The target is an antibiotic biosynthesis monooxygenase from sordariomyceta: MASTTTTTTTTKSGEPERALPNFYQMPGSATVFLEEAKVDVHAITIINTFVLKSSNEAELFLENWQRDSDFMRKQYGMLSTQLHRALGEASNMFVNVTQWESTKAFREAFHNPEFQMHLKNFPAGTHVYPVLLKKIAMPNACTA

The starting binder is a nanobody: EVQLVESGGGLVQAGGSLRLSCVASGITLKGNFLAWYRQPPGNERDWVATILKDVTDYADSVKGRFTVSRDNAKNTLYLQMNSLEPEDTATYYCWDLNNAIWGQGTLVTVSS

The predicted pose of the binder on its target:
């Protein structure tokens, strides 16, 4: 007897739980990300670390992230985005690395009501740790 | 029942002032990410101002003229609008991100 037959009896017809993610200050950052976004800074990197309740929420997370990314990639000043999943079987951690022309561009996109309405669609129990960063040039190591 | 109800809109002459109120029932605003948005006639909803704890922020078009504040005892979000311009004409909505809920809106009309 195949396990898919048991699953397909659809006694589990309820909708997946969705909620606003819990926003946490990344240890070491000086302030919450909204306060950092008020300062006019150009050529910034924004890193969002997402920790899901479990790896079972990964498909729902990826569906939501795709929709949010489709919106954000069209916003003025969104330069690039790359989603990563932590290594390890059944990892429940994702990291999104984005480049924005400026904090102002990010602030305007974040406050767009379409994006705001989508924030409630993350899998319930999602934690996010946003941080806004400026590149630092170090001789013979990295450029800004 | 959970709701946000805006009030204080109306007709005002350019250069005038209004104070909008957004009263919450069924939820508590303290500590929440709260914002004002506005929808000009025939246009999409635009961000106006945000308050989270002691941090406030404003769209460039209203900075210096508008002030967002919150009274936790009255469970009310405010928007003080000064030096109003005809371009401020819109329906104003309050938004609570933590509960993902909009108010019904209050119309502000600024005449020249």
């Amino acid at each position: 007897m195949a396990s898919t037959t048991t699953t397909t009896t659809t006694t589990k017809s309820g909708e997946p739980e969705r909620a606003l993610p819990n926003f946490y200050q990344m240890p070491g950052s000086a302030t919450v990300f909204l306060e950092e976004a008020k300062v006019d800074v150009h050529a910034i990197t924004i890193i969002n670390t997402f920790v899901l309740k479990s790896s079972n929420e990964a498909e729902l997370f990826l569906e939501n992230w795709q929709r949010d990314s489709d919106f954000m990639r069209k916003q003025y000043g969104m330069l690039s985005t790359q989603l990563h999943r932590a290594l390890g079987e059944a990892s429940n951690m994702f990291v999104n690395v984005t480049q924005w022309e400026s904090t102002k561009a990010f602030r305007e996109a974040f406050h767009n009501p379409e994006f705001q309405m989508h924030l409630k669609n993350f899998p319930a129990g999602t934690h996010v740790y946003p941080v806004l960063l400026k590149k630092i040039a170090m001789p013979n190591a990295c450029t800004a | 029942e959970v709701q946000l109800v805006e009030s204080g809109g109306g007709l005002v002459q350019a250069g005038g002032s209004l104070r909008l109120s957004c009263v919450a029932s069924g939820i508590t605003l303290k500590g929440n990410f709260l914002a004002w948005y506005r929808q000009p006639p025939g246009n999409e909803r635009d961000w106006v101002a945000t308050i989270l704890k002691d941090v406030t922020d404003y769209a460039d078009s209203v900075k210096g003229r508008f002030t967002v504040s919150r009274d936790n005892a009255k469970n009310t979000l405010y928007l003080q609008m000064n030096s109003l311009e005809p371009e401020d004409t819109a329906t104003y909505y309050c938004w609570d991100l933590n509960n993902a809920i909009w108010g019904q809106g209050t119309l502000v009309t600024v005449s020249s």

The site is mostly helical, with the target's hydrophobic L34, F110 and M117 among its polar E35, K38, R107, H111 and Q116. Numbering runs sequentially along each chain, without an antibody scheme. Nothing here is measured; every structure and outcome is a prediction. Each mutant is compared with the parent sequence, meaning the best design so far.

Is F33->S/L52->I/L97->V good or bad for binding? Bad, by prediction. The binder's F33 lies against target L34 and F110, and serine reaches neither. Isoleucine at 52 still meets target L34, while valine at 97 keeps target L20 but loses L119. Lost hydrophobic contact is a likely cause, though no single edit can be blamed.

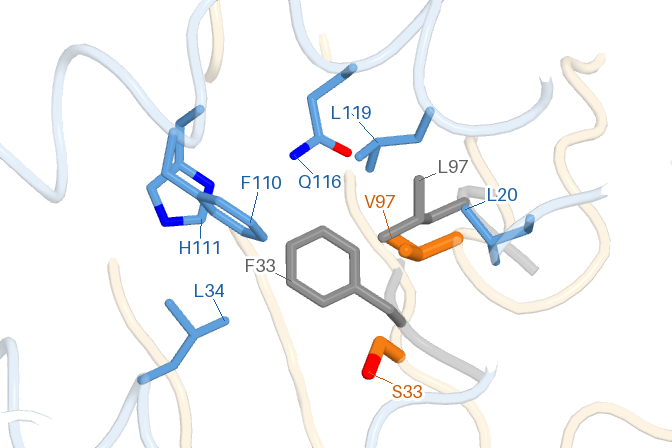
L97->V and F33->S are shown near target L20, L34, F110 and L119, with old side chains gray, new ones orange and target residues blue. The close-ups each come from a single predicted structure, whose polar contacts are dashed; a bond that most other predictions lack is treated as absent in the text.

Would you expect F33->L to bind more tightly or more loosely than the parent sequence? More loosely, in the model. Leucine stays against target F110 but lets go of L34, which suggests that the phenyl ring spans a gap the smaller side chain cannot. New contacts from binder W47 and T50 to target H111 do not make up the difference.

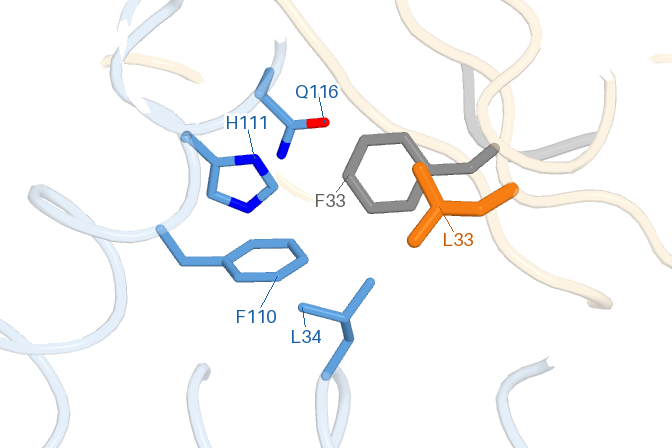
F33->L is shown with target L34, F110, H111 and Q116.

Does Y58->H/L97->E/A100->Y affect binding? It seems to: predicted binding weakens greatly. In the parent sequence, the backbone of Y58 hydrogen-bonds to target R107, L97 rests on target L20 and L119, and A100 meets target K120. The mutant cannot be placed reliably, so we can only suspect the cost of a charge among leucines, or of a bulky ring replacing a methyl group.

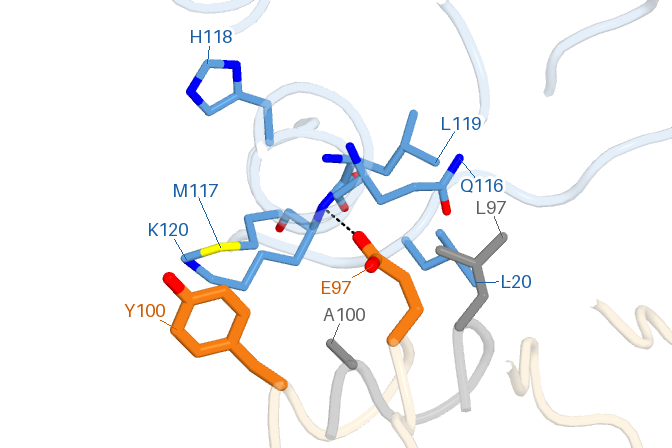
L97->E and A100->Y are shown with target L20, M117, L119 and K120.

True or false: F33->Y/L52->I/W95->Y binds about as well as the parent sequence? False; it is predicted to bind worse. Binder F33 and L52 normally share target L34, while binder W95 hydrogen-bonds to target Q116 and covers M117. Tyrosine may not reproduce the indole's reach, but the mutant's position is too uncertain to tell.

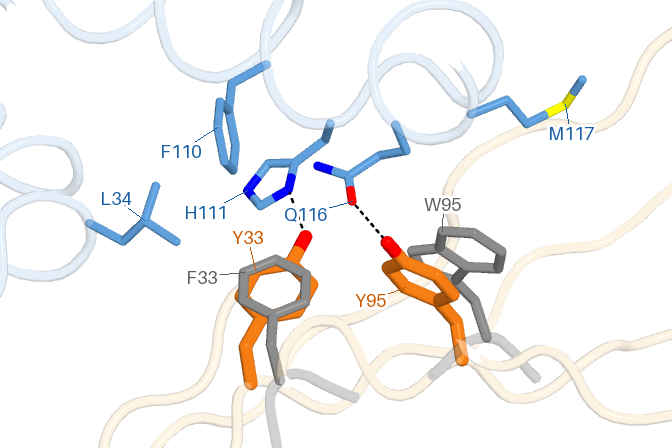
F33->Y and W95->Y are shown with target L34, F110, Q116 and M117.

Could you say whether T56->E/L97->I is a favorable change? It is computed to be strongly unfavorable, with no dependable docking geometry. Binder T56 holds target K38 through its backbone, so a glutamate there is not assured of a salt bridge. Isoleucine at 97 branches earlier than leucine and might fit target L20 and L119 less well.

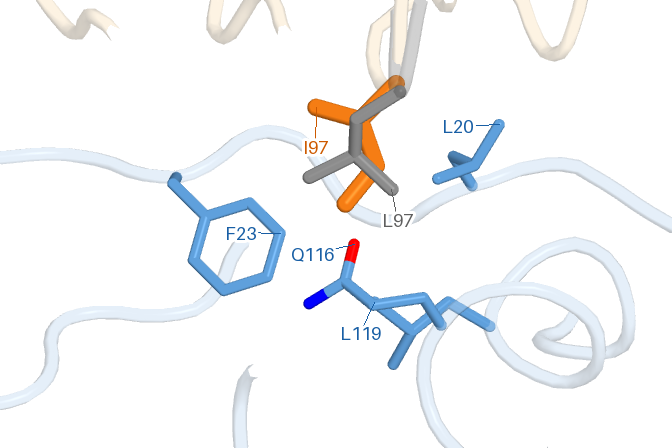
L97->I is shown with target L20, F23, Q116 and L119.

Good or bad for binding: D57->Y/L97->V? Very bad, the prediction says, and no clear bound arrangement emerges. Binder D57 lies against target K38 and forms a salt bridge with R107, which neutral tyrosine cannot do. That loss plausibly matters, although valine also shortens the side chain facing target L20 and L119.

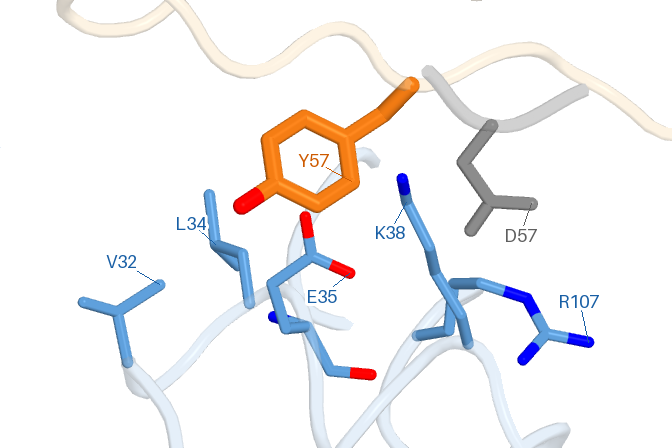
D57->Y is shown with target L34, E35, K38 and R107.

Does N98->Q hold the target more tightly or more loosely? More tightly, by prediction, and this mutant becomes the parent sequence. Glutamine extends the same amide by one carbon in CDR3. Both residues only graze target L20, so the contacts do not explain the gain.

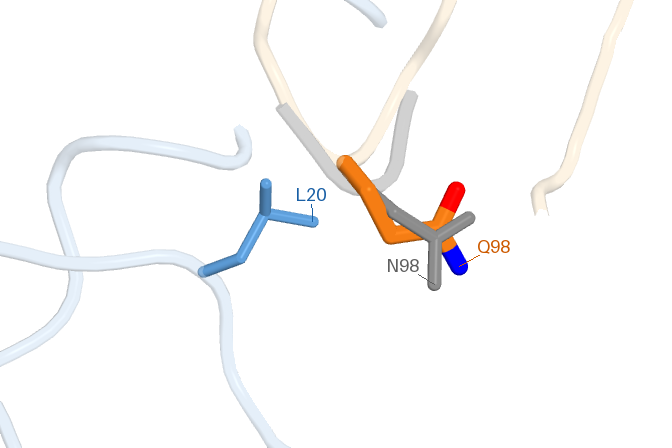
N98->Q is shown with target L20.

With Q98 in the binder, does F33->L affect binding? It appears to: modelled binding weakens sharply. Again leucine keeps target F110 and loses L34. Binder Y37 also gains a hydrogen bond to target Q116 while giving up its packing against H111. In both backgrounds, leucine alone seems to leave the hydrophobic patch underfilled.

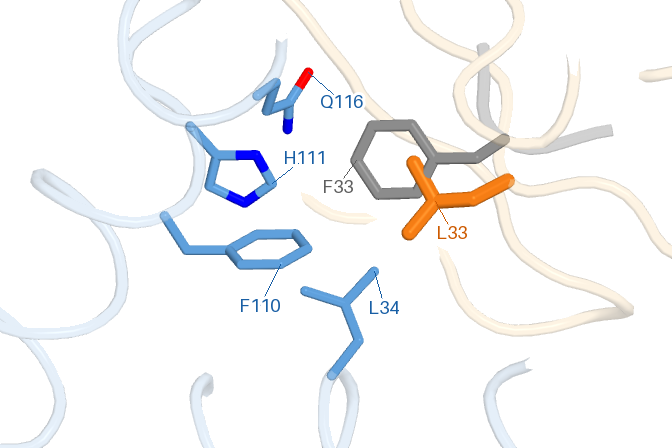
F33->L is shown beside target L34, F110, H111 and Q116.

Suppose I claim that F33->L/K53->L and the parent sequence bind about equally: true or false? True, as computed, so the parent sequence stays. Binder K53 has no lasting partner, whereas leucine there reaches target F23 and V32. The binder shifts, bringing its L33 against target F110 and Q116, and its L52 against F110 and the target's own F33. The new hydrophobic contacts may offset the losses, which include the salt bridge from binder D60 to target K104.

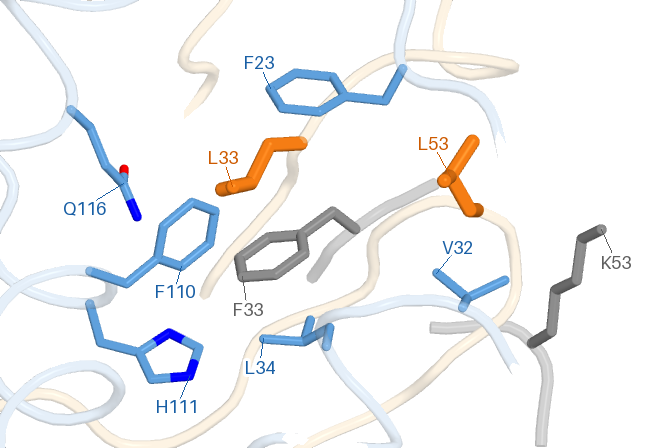
F33->L and K53->L are shown with target F23, V32, L34 and F110.

Would you call K30->R/F33->L/T50->L favorable? The prediction is heavily unfavorable, and offers no trustworthy placement. Binder K30 has no steady contact to lose, but leucine at 33 removes the ring spanning target L34 and F110, and leucine at 50 lacks the hydroxyl with which threonine can bond to target H111. We cannot separate their effects here.

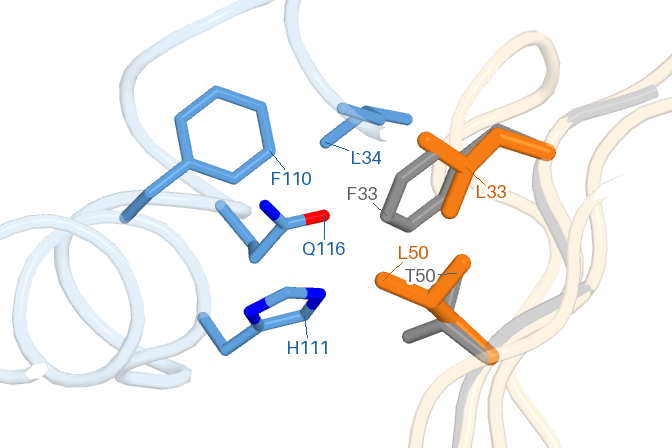
F33->L and T50->L are shown near target L34, F110 and H111, with the mutant laid onto the parent sequence's pose.

Is F33->Y/V55->G good or bad for binding? Neither, in the model, and the edits are not kept. Tyrosine leaves target L34 but meets F110, H111 and Q116, hydrogen-bonding to H111 as binder T50 stops doing so. Glycine at 55 gives up most of valine's contact with target E35. Gains and losses may simply cancel.

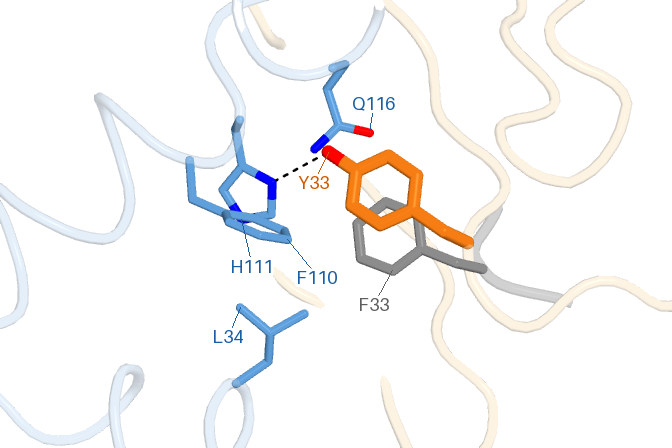
F33->Y is shown with target L34, F110, H111 and Q116.

What about V55->D: tighter or looser than the parent sequence? Far looser, by prediction, with no convincing bound position. Binder V55 sits against target E35. A charged group probably pays to shed water in that close-packed spot, and an acid beside another acid may add repulsion.

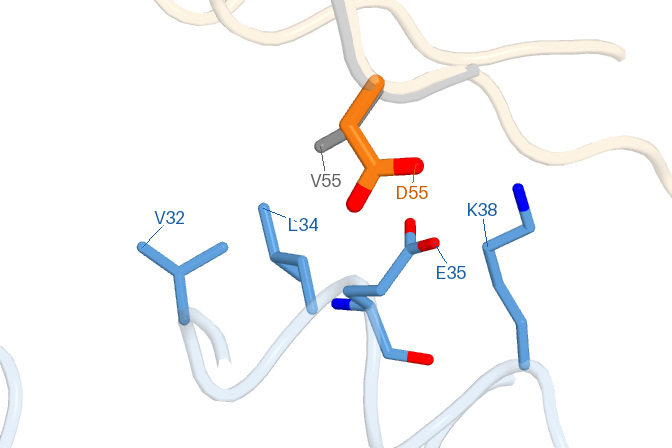
V55->D is shown near target V32, L34, E35 and K38, with the mutant laid onto the parent sequence's pose.

Does F33->L/L52->W/K53->L make a difference to binding? It seems to: predicted binding improves, and all three edits enter the parent sequence. Where binder L52 meets only target L34, tryptophan spreads across target F23, F33, L34 and F110. Binder L33 settles against target F110 and Q116, and L53 merely brushes the patch. Binder D57 also gains a hydrogen bond to target H111, though CDR3 loses some packing.

Since F33->L/K53->L alone comes out level, the tryptophan makes the difference in this background. Its broad ring probably fills the hydrophobic surface that leucine at 33 leaves open.

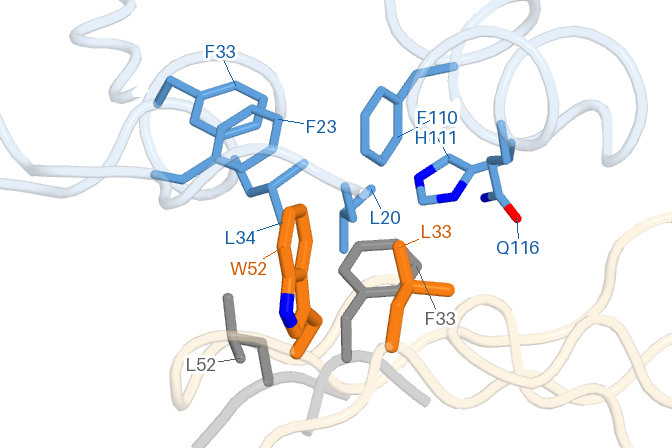
L52->W and F33->L are shown with target F23, F33, L34 and F110.

True or false: V55->K/T56->Y binds about as well as the parent sequence? False; it is expected to bind far worse. Lysine at 55 stays against target E35 without forming a salt bridge, and trades target L34 for V32. Tyrosine at 56 preserves the backbone bond to target K38. Position 55 may dislike either charge, although the tyrosine could share the blame.

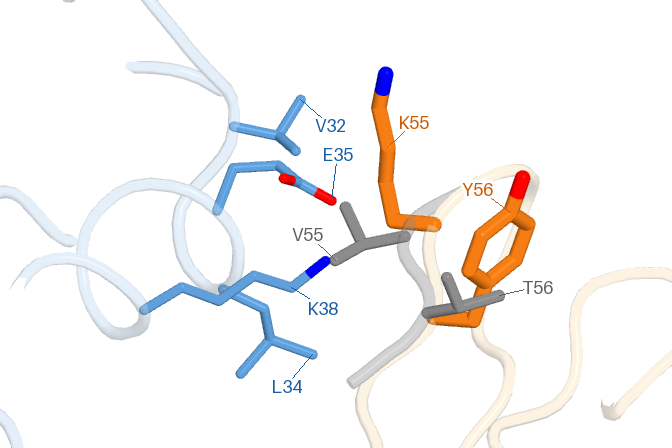
V55->K and T56->Y are shown with target V32, L34, E35 and K38.

Could you say whether T50->L/N99->K is favorable? Yes, it is predicted to be, and both edits are kept. Binder position 50 exchanges its hydrogen bond and packing with target H111 for hydrophobic contact with F110, and binder L53 now rests on target L34. Position 99 only skims target K120, before and after. T50->L also appears in a mutant that fares badly, so its value may depend on neighbors such as binder W52, and neither edit is tested alone.

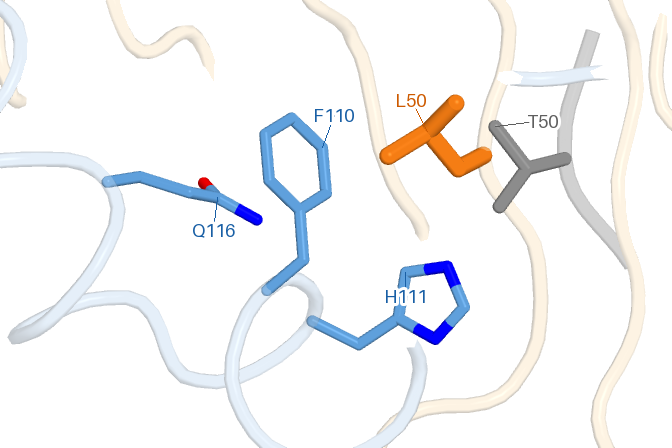
T50->L is shown with target F110, H111 and Q116.

The best design overall carries F33->L/T50->L/L52->W/K53->L/N98->Q/N99->K and is predicted to bind far better than the start, with a confidently modelled interface: EVQLVESGGGLVQAGGSLRLSCVASGITLKGNLLAWYRQPPGNERDWVALIWLDVTDYADSVKGRFTVSRDNAKNTLYLQMNSLEPEDTATYYCWDLQKAIWGQGTLVTVSS

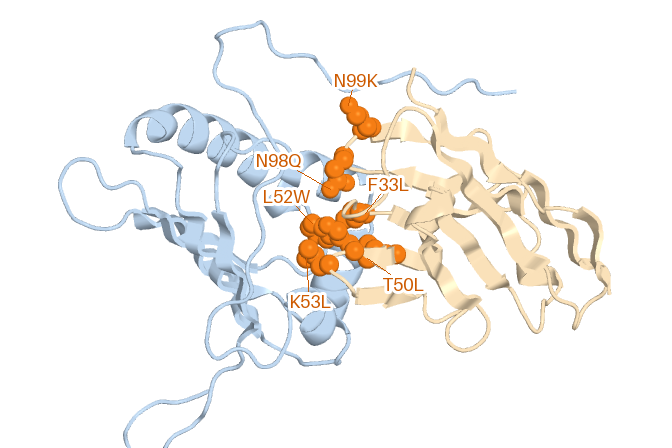
The whole final complex is shown with the target pale blue, the binder pale orange and the side chains that differ from the start as orange spheres.

So what does this target want from a binder? The predictions favor hydrophobic cover over target F23, L34 and F110, supplied by a large aromatic at binder position 52, leucines at 33, 50 and 53, and a small uncharged valine at 55. Beside that patch, they favor keeping binder D57 paired with target R107 and H111, while the backbone at binder 56 and 58 bonds to target K38 and R107.

Along the target stretch from H111 to K120, the favored design retains the aromatics Y37, W47, W95 and W102 and the nonpolar L97 and A100. Glutamine is preferred to asparagine at binder 98, whose backbone bonds to target K120 in the final model.

The predictions argue against an acid at binder 55, and against shrinking binder F33 without adding hydrophobic contact nearby. Less certainly, because those edits come in combinations, they also discourage lysine at 55 and replacing the binder's T56, D57 or L97.